The starting design is an 85-residue minibinder that lays two helices against a PilZ domain-containing protein from Alkalicoccobacillus. Every structure and every change in binding described here is a computed prediction, not an experimental observation.

Target sequence: MRVRYNRDESFRYEFRPVLEGSFLIHTVNQKEVQASNGKLSIINLSPKGIGIETQYDFPDPVNYTITLQISCTIDEATLTFLGNILWKKTTSKGFGYGLELLTDEASQKEIISQLKKHALKQSST

Starting design: MSEIEKKVEDIEDLAYELVKAFILDVIDKGAKDVPKEVEFFTKMLQGILKASAKENGFEYAEAELEYERKGDELKFTLTVTIKVR

Here is the predicted structure of the unmutated complex.
């Protein structure tokens, strides 16, 4: 007998060590920003969300709506995400942010596939 | 172009694009207290430029945004200062 996977369960992968990535500011209050970028650490990733840490002090999302484009490489696959900052916290290394990803179903499936491949490679240490 | 000049341009471009987005937002929403909006935005701009300067190996980068209303004109003056070393 197999237990059926509940569709409300979220799949969230935690990177240990953290995954290095880059970002650009895509919009500020829906106004386009076209400028070069910064570095960040990716703490965790799911099909619908991403947790990051950076030295960049973005405003609290209650005051400004910031959309980031985030890029990283997982096992030679380059992934790029658009996400809205939903929350901010202070960390010992800078600032932590949680973002809601602006993904379609195909992108969500690609994220799941890449994370599963990555998890299998890490477990074969 | 030298590596230092490129890094300075990247910081300048970032500051410029953020201020442009800010000005458009202020105009579109019809902000009533523009000096207060400028004060808040300048803190945000400083927080972003501080990190960008550090990533590029500069001691600091600072920005000041001045606002003046002259009748029907809105004047914004951006000053970016980068300590290269």
């Amino acid at each position: 007998m197999r237990v059926r996977y509940n569709r409300d369960e979220s799949f969230r992968y935690e990177f240990r060590p953290v995954l290095e990535g880059s970002f650009l500011i895509h919009t500020v209050n829906q106004k386009e920003v076209q400028a070069s970028n910064g570095k960040l650490s990716i703490i965790n990733l799911s099909p619908k969300g991403i947790g990051i840490e950076t030295q960049y002090d973005f405003p609290d999302p209650v005051n400004y709506t910031i959309t980031l484009q985030i890029s990283c490489t997982i096992d030679e696959a380059t992934l790029t995400f658009l996400g809205n900052i939903l929350w901010k916290k202070t960390t010992s290394k800078g600032f932590g942010y949680g973002l809601e990803l602006l993904t379609d179903e195909a992108s969500q499936k690609e994220i799941i596939s890449q994370l599963k491949k990555h998890a299998l490679k890490q477990s074969s240490t | 172009m030298s590596e230092i000049e490129k890094k300075v341009e990247d910081i300048e471009d970032l500051a410029y694009e953020l201020v442009k987005a800010f000005i458009l937002d202020v105009i579109d929403k019809g902000a009533k207290d523009v000096p207060k909006e400028v004060e808040f935005f300048t803190k945000m701009l400083q927080g972003i430029l501080k990190a960008s300067a550090k990533e590029n190996g500069f001691e600091y980068a600072e920005a000041e945004l001045e606002y003046e209303r002259k009748g029907d004109e809105l004047k914004f003056t951006l000053t970016v200062t980068i300590k290269v070393r």

The binder's first helix follows a target loop running from Asn29 to Ser36. Binder residues Asp10, Leu14, Glu17 and Leu18 meet the target's Ser36, Ala35, Gln34 and Val33, respectively. Farther along the helix, Ala21, Leu24, Asp25 and Asp28 surround target Lys31. Asp28 forms a salt bridge with that lysine, and Asp25 makes a hydrogen bond to target Asn29.

The second helix covers a more hydrophobic surface. Its Phe40, Phe41 and Met44 gather around target Tyr64, while its Ile48, Ala51 and Ser52 rest against target Tyr56. Binder Glu55 hydrogen-bonds to Tyr56 and to the backbone of target Lys39.

Each candidate is made from the best design so far, called the incumbent, and is compared with it. Mutations always refer to the binder.

## Candidate 1: K70D

The binder bearing K70D is predicted to engage the target about as tightly as the starting design does. Position 70 lies in the binder's first strand, where neither lysine nor aspartate keeps up any contact with the target. Reversing a charge away from the interface apparently matters little, and the starting design remains the incumbent.

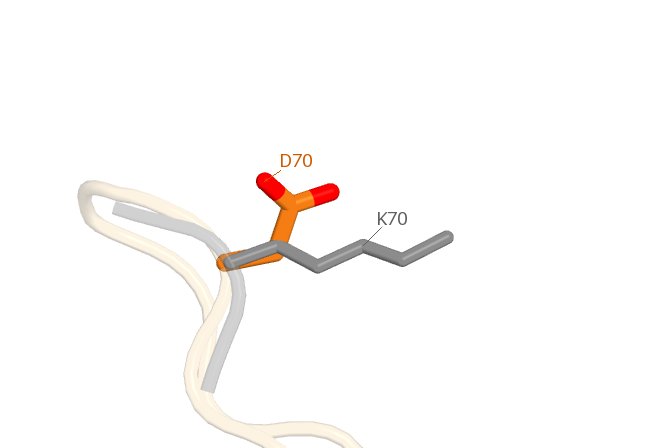
The K70D site, with the old side chain in gray and the new one in orange; target residues, blue in the close-ups, are too distant to appear here. The close-ups each come from a single predicted structure, whose polar contacts are dashed; only those that persist from model to model count as bonds in the text.

## Candidate 2: D13N

With D13N, predicted binding to the target gets better. Asp13, in the first helix, only grazes target Ala35, whereas Asn13 forms a hydrogen bond to the backbone of target Gln34. The two side chains are almost the same size, but the amide of asparagine can donate a hydrogen bond, which a charged aspartate cannot. The new link to the loop is the likely source of the improvement. This candidate becomes the incumbent.

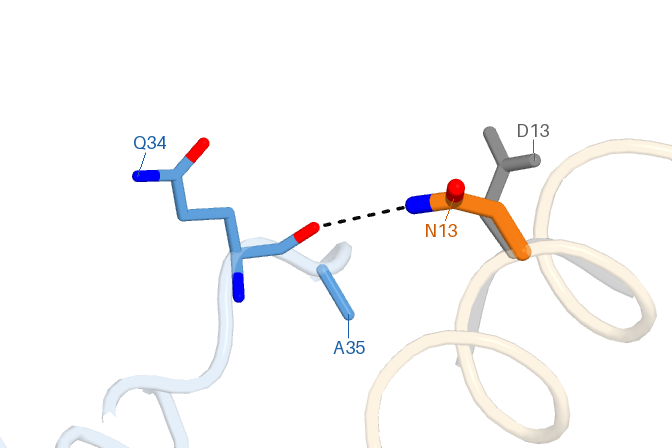
D13N beside target Gln34 and Ala35.

## Candidate 3: S52W

Next comes S52W, and the predicted verdict is a loss. The small Ser52 of the second helix sits against target Tyr56, but the much larger tryptophan makes only glancing contact with that ring. Elsewhere, binder Ile48 leaves target Ile25, and binder Glu17 gains contact with target Val33 while losing the hydrogen bond it makes to the Gln34 backbone in the incumbent. Changes on both helices suggest that the bulky indole shifts the binder's seating. Ser52 is kept.

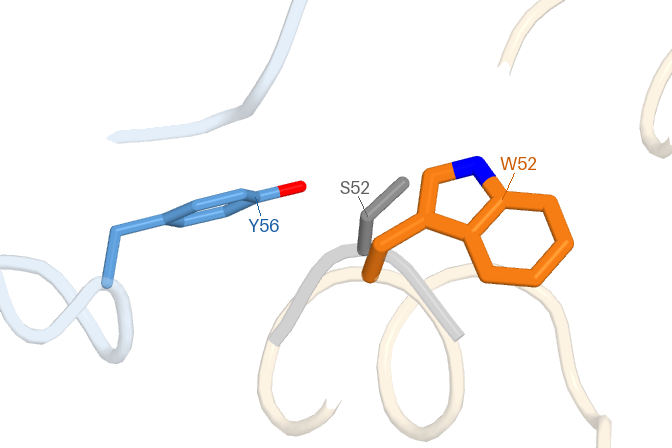
S52W beside target Tyr56.

## Candidate 4: K70D

The K70D form of the binder, now built on the Asn13 incumbent, is expected to grip the target about as tightly as that incumbent does. Once again, neither side chain at this strand position has a lasting contact with the target, and Lys70 stays.

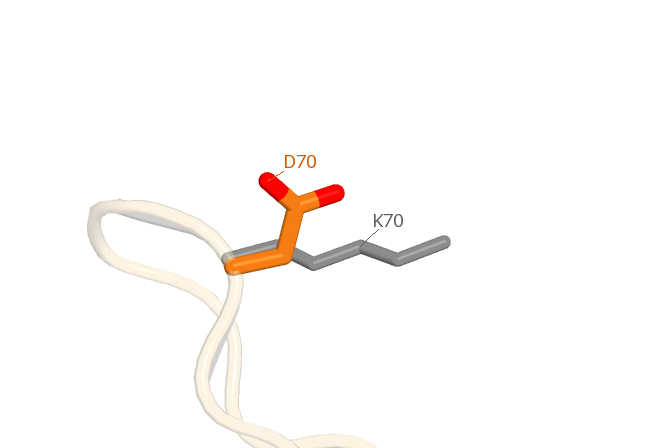
K70D, with no target residue near enough to be drawn.

## Candidate 5: A21W/D25W

Against the incumbent, A21W/D25W is predicted to make a far poorer binder. In the incumbent's first helix, Ala21 brushes target Lys31, Glu32 and Val33, while Asp25 hydrogen-bonds to Asn29 and lies against Lys31. The variant has no reliable modelled pose, so its contacts cannot be described. Two tryptophans a helical turn apart may crowd the loop, and neither can mimic a carboxylate, but their effects cannot be separated. Both are discarded.

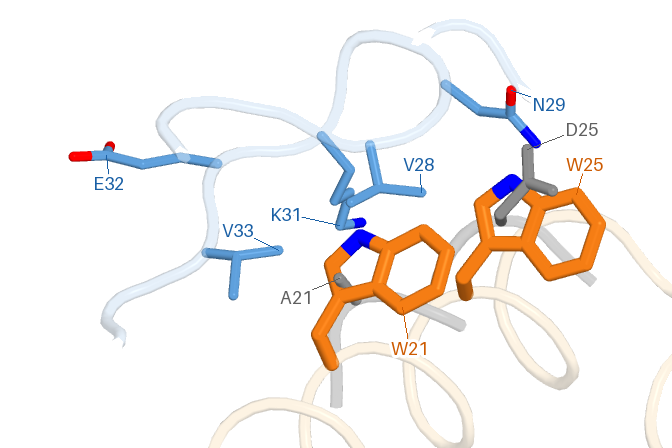
A21W/D25W with target Val28, Asn29, Lys31, Glu32 and Val33.

## Candidate 6: D25L/K54Y

The predicted grip of the D25L/K54Y variant on the target loosens greatly. Leu25 still touches target Asn29 and Lys31, but its hydrocarbon side chain cannot keep the hydrogen bond to Asn29. On the second helix, Lys54 hydrogen-bonds to target Gln55, whereas Tyr54 finds no stable partner. Binder Phe40 and Phe41 also lose contact with target Pro59 and Tyr64, respectively. Giving up polar links on both helices plausibly explains the decline, although the share of each mutation is unknown. The incumbent stands.

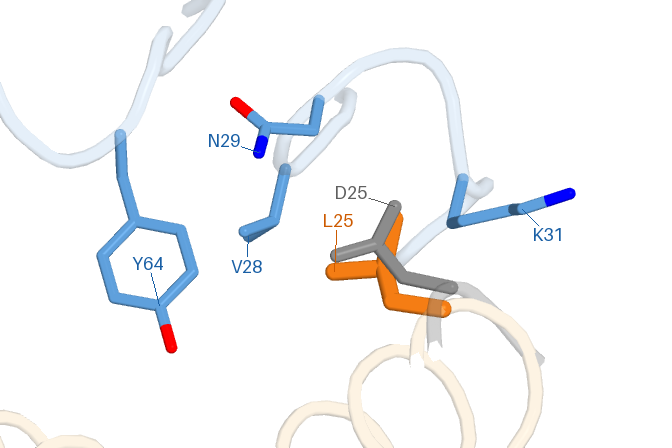
D25L with target Val28, Asn29, Lys31 and Tyr64.

## Candidate 7: G47N

The binder bearing G47N is computed to engage the target about as tightly as the incumbent does. Gly47, in the second helix, lies at the fringe of target Tyr56 and Asp57. Asparagine reaches Asp57, rests against it and forms a hydrogen bond. The contacts alone do not explain why this brings no gain, though in general a new hydrogen bond must repay the cost of displacing water from both partners. Gly47 is retained.

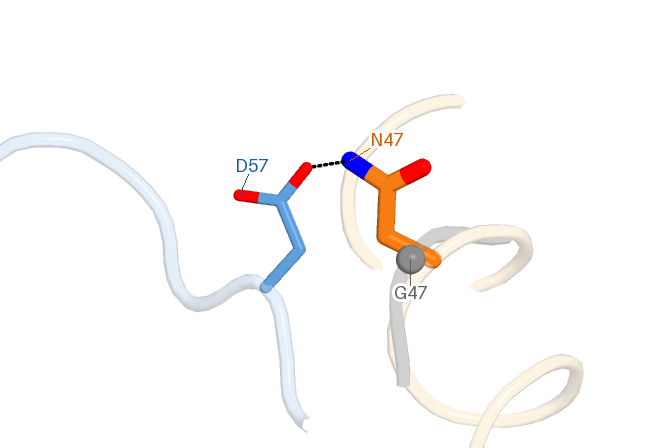
G47N beside target Asp57.

## Candidate 8: A21K/L24V

With A21K/L24V, predicted binding gets much worse. Both positions face target Lys31, which Ala21 skims and Leu24 lies against. No dependable pose emerges for the variant. Lysine at position 21 would bring bulk and a positive charge close to the target's own lysine, while valine at 24 is shorter than leucine and less suited to a helix. Either could be responsible, and neither is carried forward.

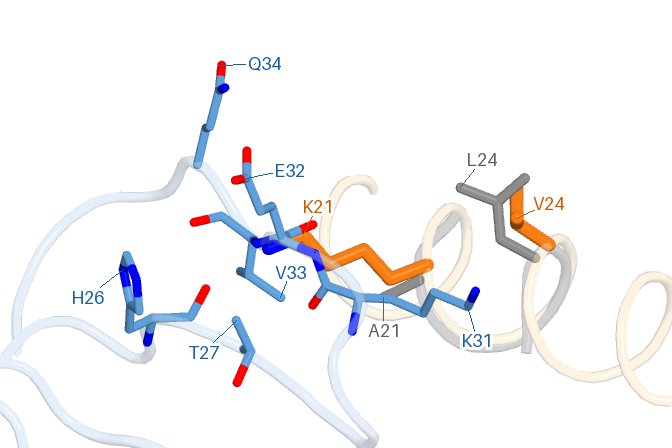
A21K/L24V laid onto the incumbent's pose, with target residues including Lys31, Glu32, Val33 and Gln34.

## Candidate 9: A51Y

For A51Y, the predicted verdict is a large loss. Ala51, in the second helix, fits against target Gln55 and Tyr56. Tyrosine keeps those contacts and adds a hydrogen bond to Gln55, but binder Asp28 loses its packing against target Lys31, and binder Phe40 parts from target Pro59. The large ring probably wedges the binder out of position, so that a local gain costs contacts farther away. Ala51 stays.

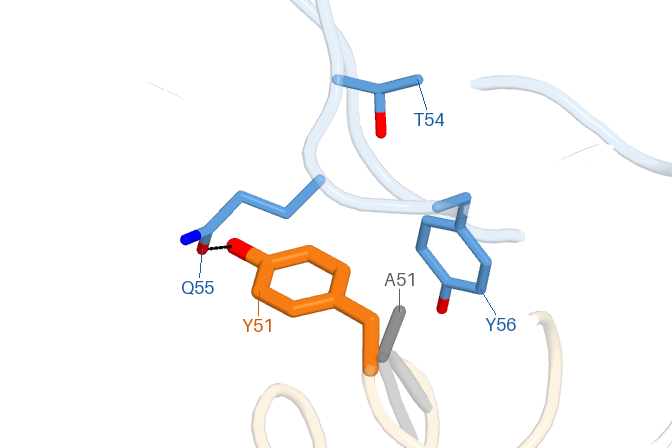
A51Y with target Thr54, Gln55 and Tyr56.

## Candidate 10: E17D

The E17D form of the binder is predicted to grip the target far less tightly. Glu17, in the first helix, lies along target Gln34 and Ala35 and hydrogen-bonds to the Gln34 backbone. Aspartate has the same charge but is one methylene group shorter, and it only skims Val33, Gln34 and Ala35. Its hydrogen bond disappears, as does the one from neighboring binder Asn13. Charge alone is evidently insufficient here, and the carboxylate seems to need glutamate's reach. The incumbent is unchanged.

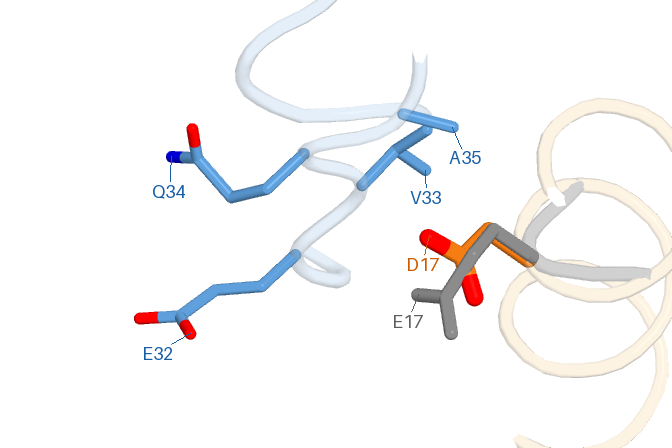
E17D with target Glu32, Val33, Gln34 and Ala35.

## Candidate 11: L14E/E55I

Relative to the incumbent, L14E/E55I is predicted to leave a much poorer binder. Leu14 normally covers target Ala35. Glu55 lies against target Gly38, Lys39 and Tyr56, hydrogen-bonding to the Lys39 backbone and to Tyr56. The variant cannot be placed on the target with confidence. The mutations put a charge at a nonpolar contact and a hydrocarbon at a polar one, so either mismatch could account for the result. Both are dropped.

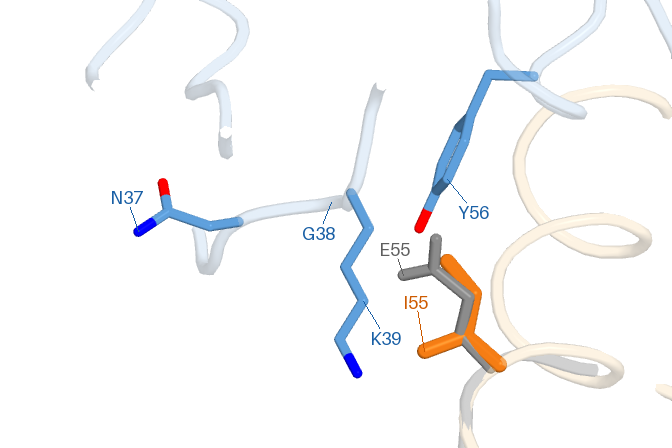
E55I laid onto the incumbent's pose, with target Asn37, Gly38, Lys39 and Tyr56.

## Candidate 12: L18V/K54R

The modelled grip of the L18V/K54R variant loosens. Leu18 nestles against target Val33, whereas the shorter valine only just reaches Val33 and Ile25. Arg54 preserves the positive charge of lysine but trades the hydrogen bond to target Gln55 for a marginal contact. Each mutation looks conservative, yet each thins a contact, and this pair does not reveal which matters more. The incumbent is kept.

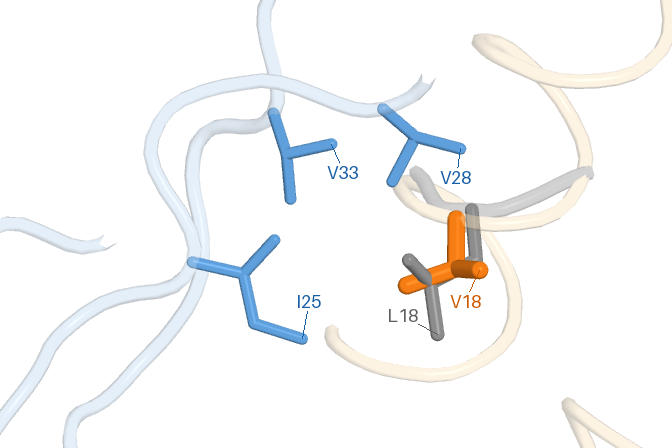
L18V with target Ile25, Val28 and Val33.

## Candidate 13: E17V

The binder bearing E17V is expected to engage the target far less tightly than the incumbent does. Valine makes nonpolar contact with target Val33 and Ala35, but it cannot replace the hydrogen bond from Glu17 to the Gln34 backbone. Binder Ile48 also loses touch with target Ile25. Aspartate and valine differ greatly in chemistry, yet both forfeit the same bond, which suggests that position 17 needs length and a polar tip together. Glu17 remains.

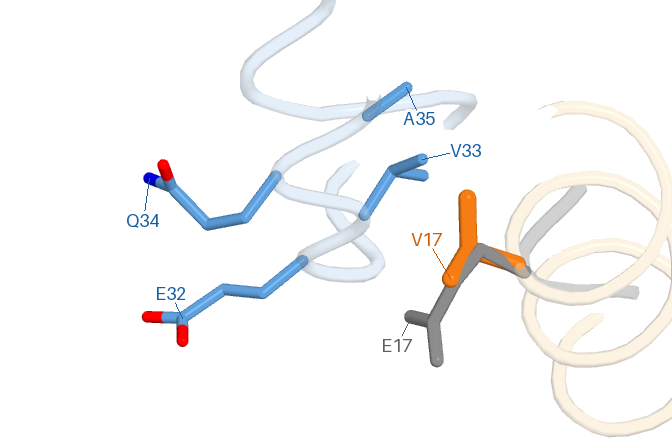
E17V with target Glu32, Val33, Gln34 and Ala35.

## Candidate 14: L24I/D28N

When L24I/D28N is introduced, computed binding gets much worse. In the incumbent, Leu24 and Asp28 both lie against target Lys31, and Asp28 forms the salt bridge. The variant yields no trustworthy pose. Neutral asparagine cannot make a salt bridge, and isoleucine, like the valine tried earlier, branches close to the backbone. The change from aspartate to asparagine that suits position 13 may be costly opposite a lysine, although this candidate does not isolate it. Neither mutation is adopted.

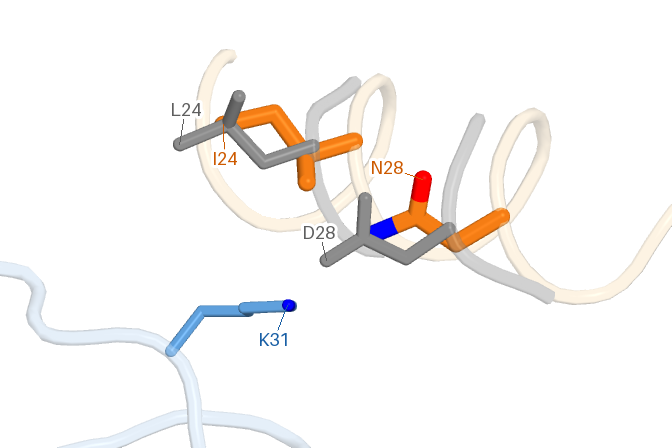
L24I/D28N beside target Lys31.

## Candidate 15: L14I

The predicted verdict on L14I is a loss. Ile14 keeps leucine's contact with target Ala35 and adds one with Ser36, while binder Asp10 gains a hydrogen bond to Ser36. These added contacts do not explain the decline. One possibility is that isoleucine, with its different branching, sits less comfortably in the first helix. Leu14 is retained.

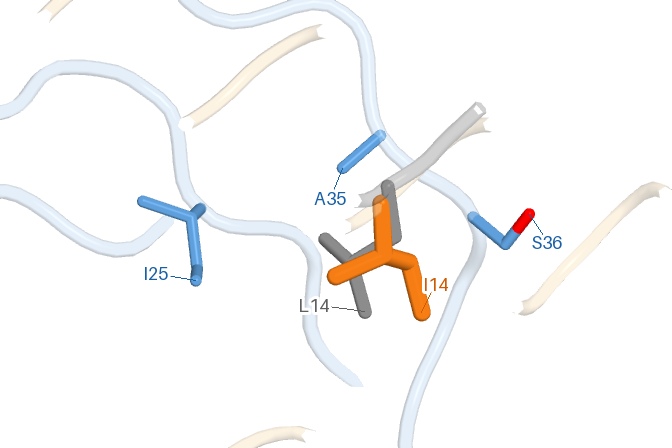
L14I with target Ile25, Ala35 and Ser36.

## Candidate 16: D10E/N13P

The D10E/N13P form is predicted to grip the target much less tightly. Asp10 simply rests against target Ser36, and the longer Glu10 forms hydrogen bonds with it. Pro13, however, has no persistent target contact, so the bond from Asn13 to the Gln34 backbone is gone. Proline also lacks the backbone NH that sustains a helix. It is the likelier cause, but D10E is not tested alone. The incumbent stands.

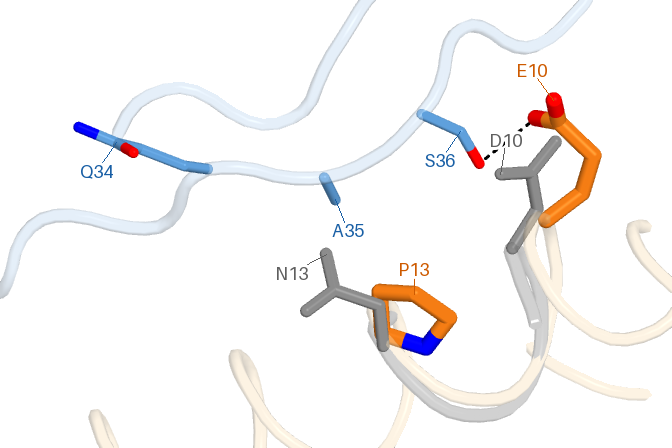
D10E/N13P with target Gln34, Ala35 and Ser36.

## Candidate 17: F22A/I48L

Against the incumbent, F22A/I48L is predicted to make a better binder. Phe22, in the first helix, only brushes target Tyr64, and Ala22 has no regular target contact. Leu48, in the second helix, meets the same hydrophobic patch as isoleucine, formed by target Ile25, Tyr56 and Phe58.

The surrounding contacts rearrange. Binder Glu37 now lies against target Tyr64 and hydrogen-bonds to it, and binder Glu17 gains contact with target Val33. Meanwhile, binder Asp25, Phe40 and Phe41 lose their packing against target Lys31, Asn63 and Tyr64, respectively. Removing the phenyl ring may let the binder settle differently around Tyr64, and leucine may suit the helix better, but neither mutation can be credited alone. Both are carried forward.

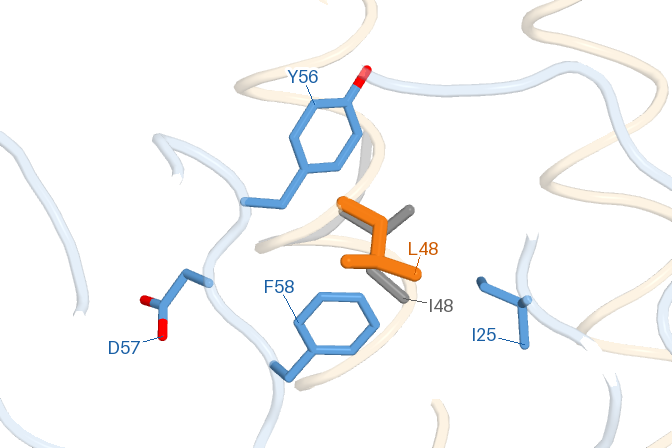
I48L with target Ile25, Tyr56, Asp57 and Phe58.

## The final design

The best design overall is D13N/F22A/I48L. It is predicted to bind far better than the starting design, and its interface is modelled with confidence.

Final design: MSEIEKKVEDIENLAYELVKAAILDVIDKGAKDVPKEVEFFTKMLQGLLKASAKENGFEYAEAELEYERKGDELKFTLTVTIKVR

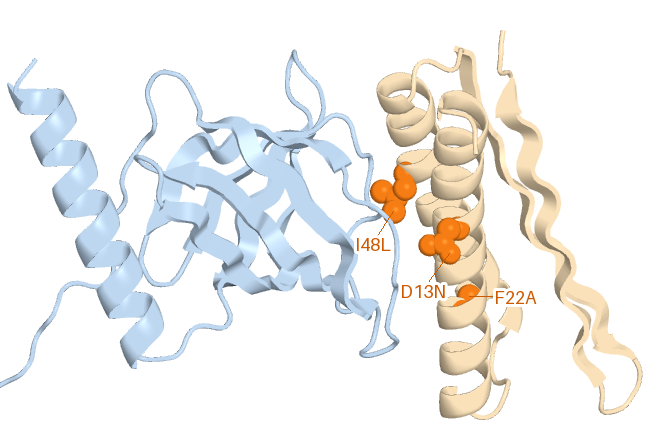
The final complex, with the target in pale blue, the binder in pale orange and the side chains that differ from the start as orange spheres.

## What the target wants from a binder

Along the target loop from Asn29 to Ser36, the predictions favor polar side chains that reach the exposed backbone. The clearest cases are binder Asn13 and Glu17, which both hydrogen-bond to the backbone of target Gln34. Leucine is preferred to isoleucine at binder position 14, against target Ala35, and Leu18 covers target Val33. At the far end, the favored design keeps Asp25 for target Asn29, and Leu24 and Asp28 for target Lys31. The evidence for positions 18, 24, 25 and 28 comes only from paired mutations.

On the second helix, the predictions favor a hydrophobic center with polar edges. Binder Phe40, Phe41, Met44 and Leu48 together cover target Ile25, Val28, Tyr56, Phe58, Pro59, Tyr64 and Ile66. Small side chains at binder positions 51 and 52 lie close against target Tyr56. At the edges, binder Glu37 hydrogen-bonds to target Tyr64, and binder Glu55 to target Tyr56 and the Lys39 backbone.

The predictions disfavor large aromatic residues at binder positions 51 and 52 and a shorter side chain at 17. Less conclusively, they disfavor bulk at 21, proline at 13, and the loss of polar links at 25, 28, 54 and 55. An added contact is favored only sometimes, so each must be judged together with its effect on the seating of both helices.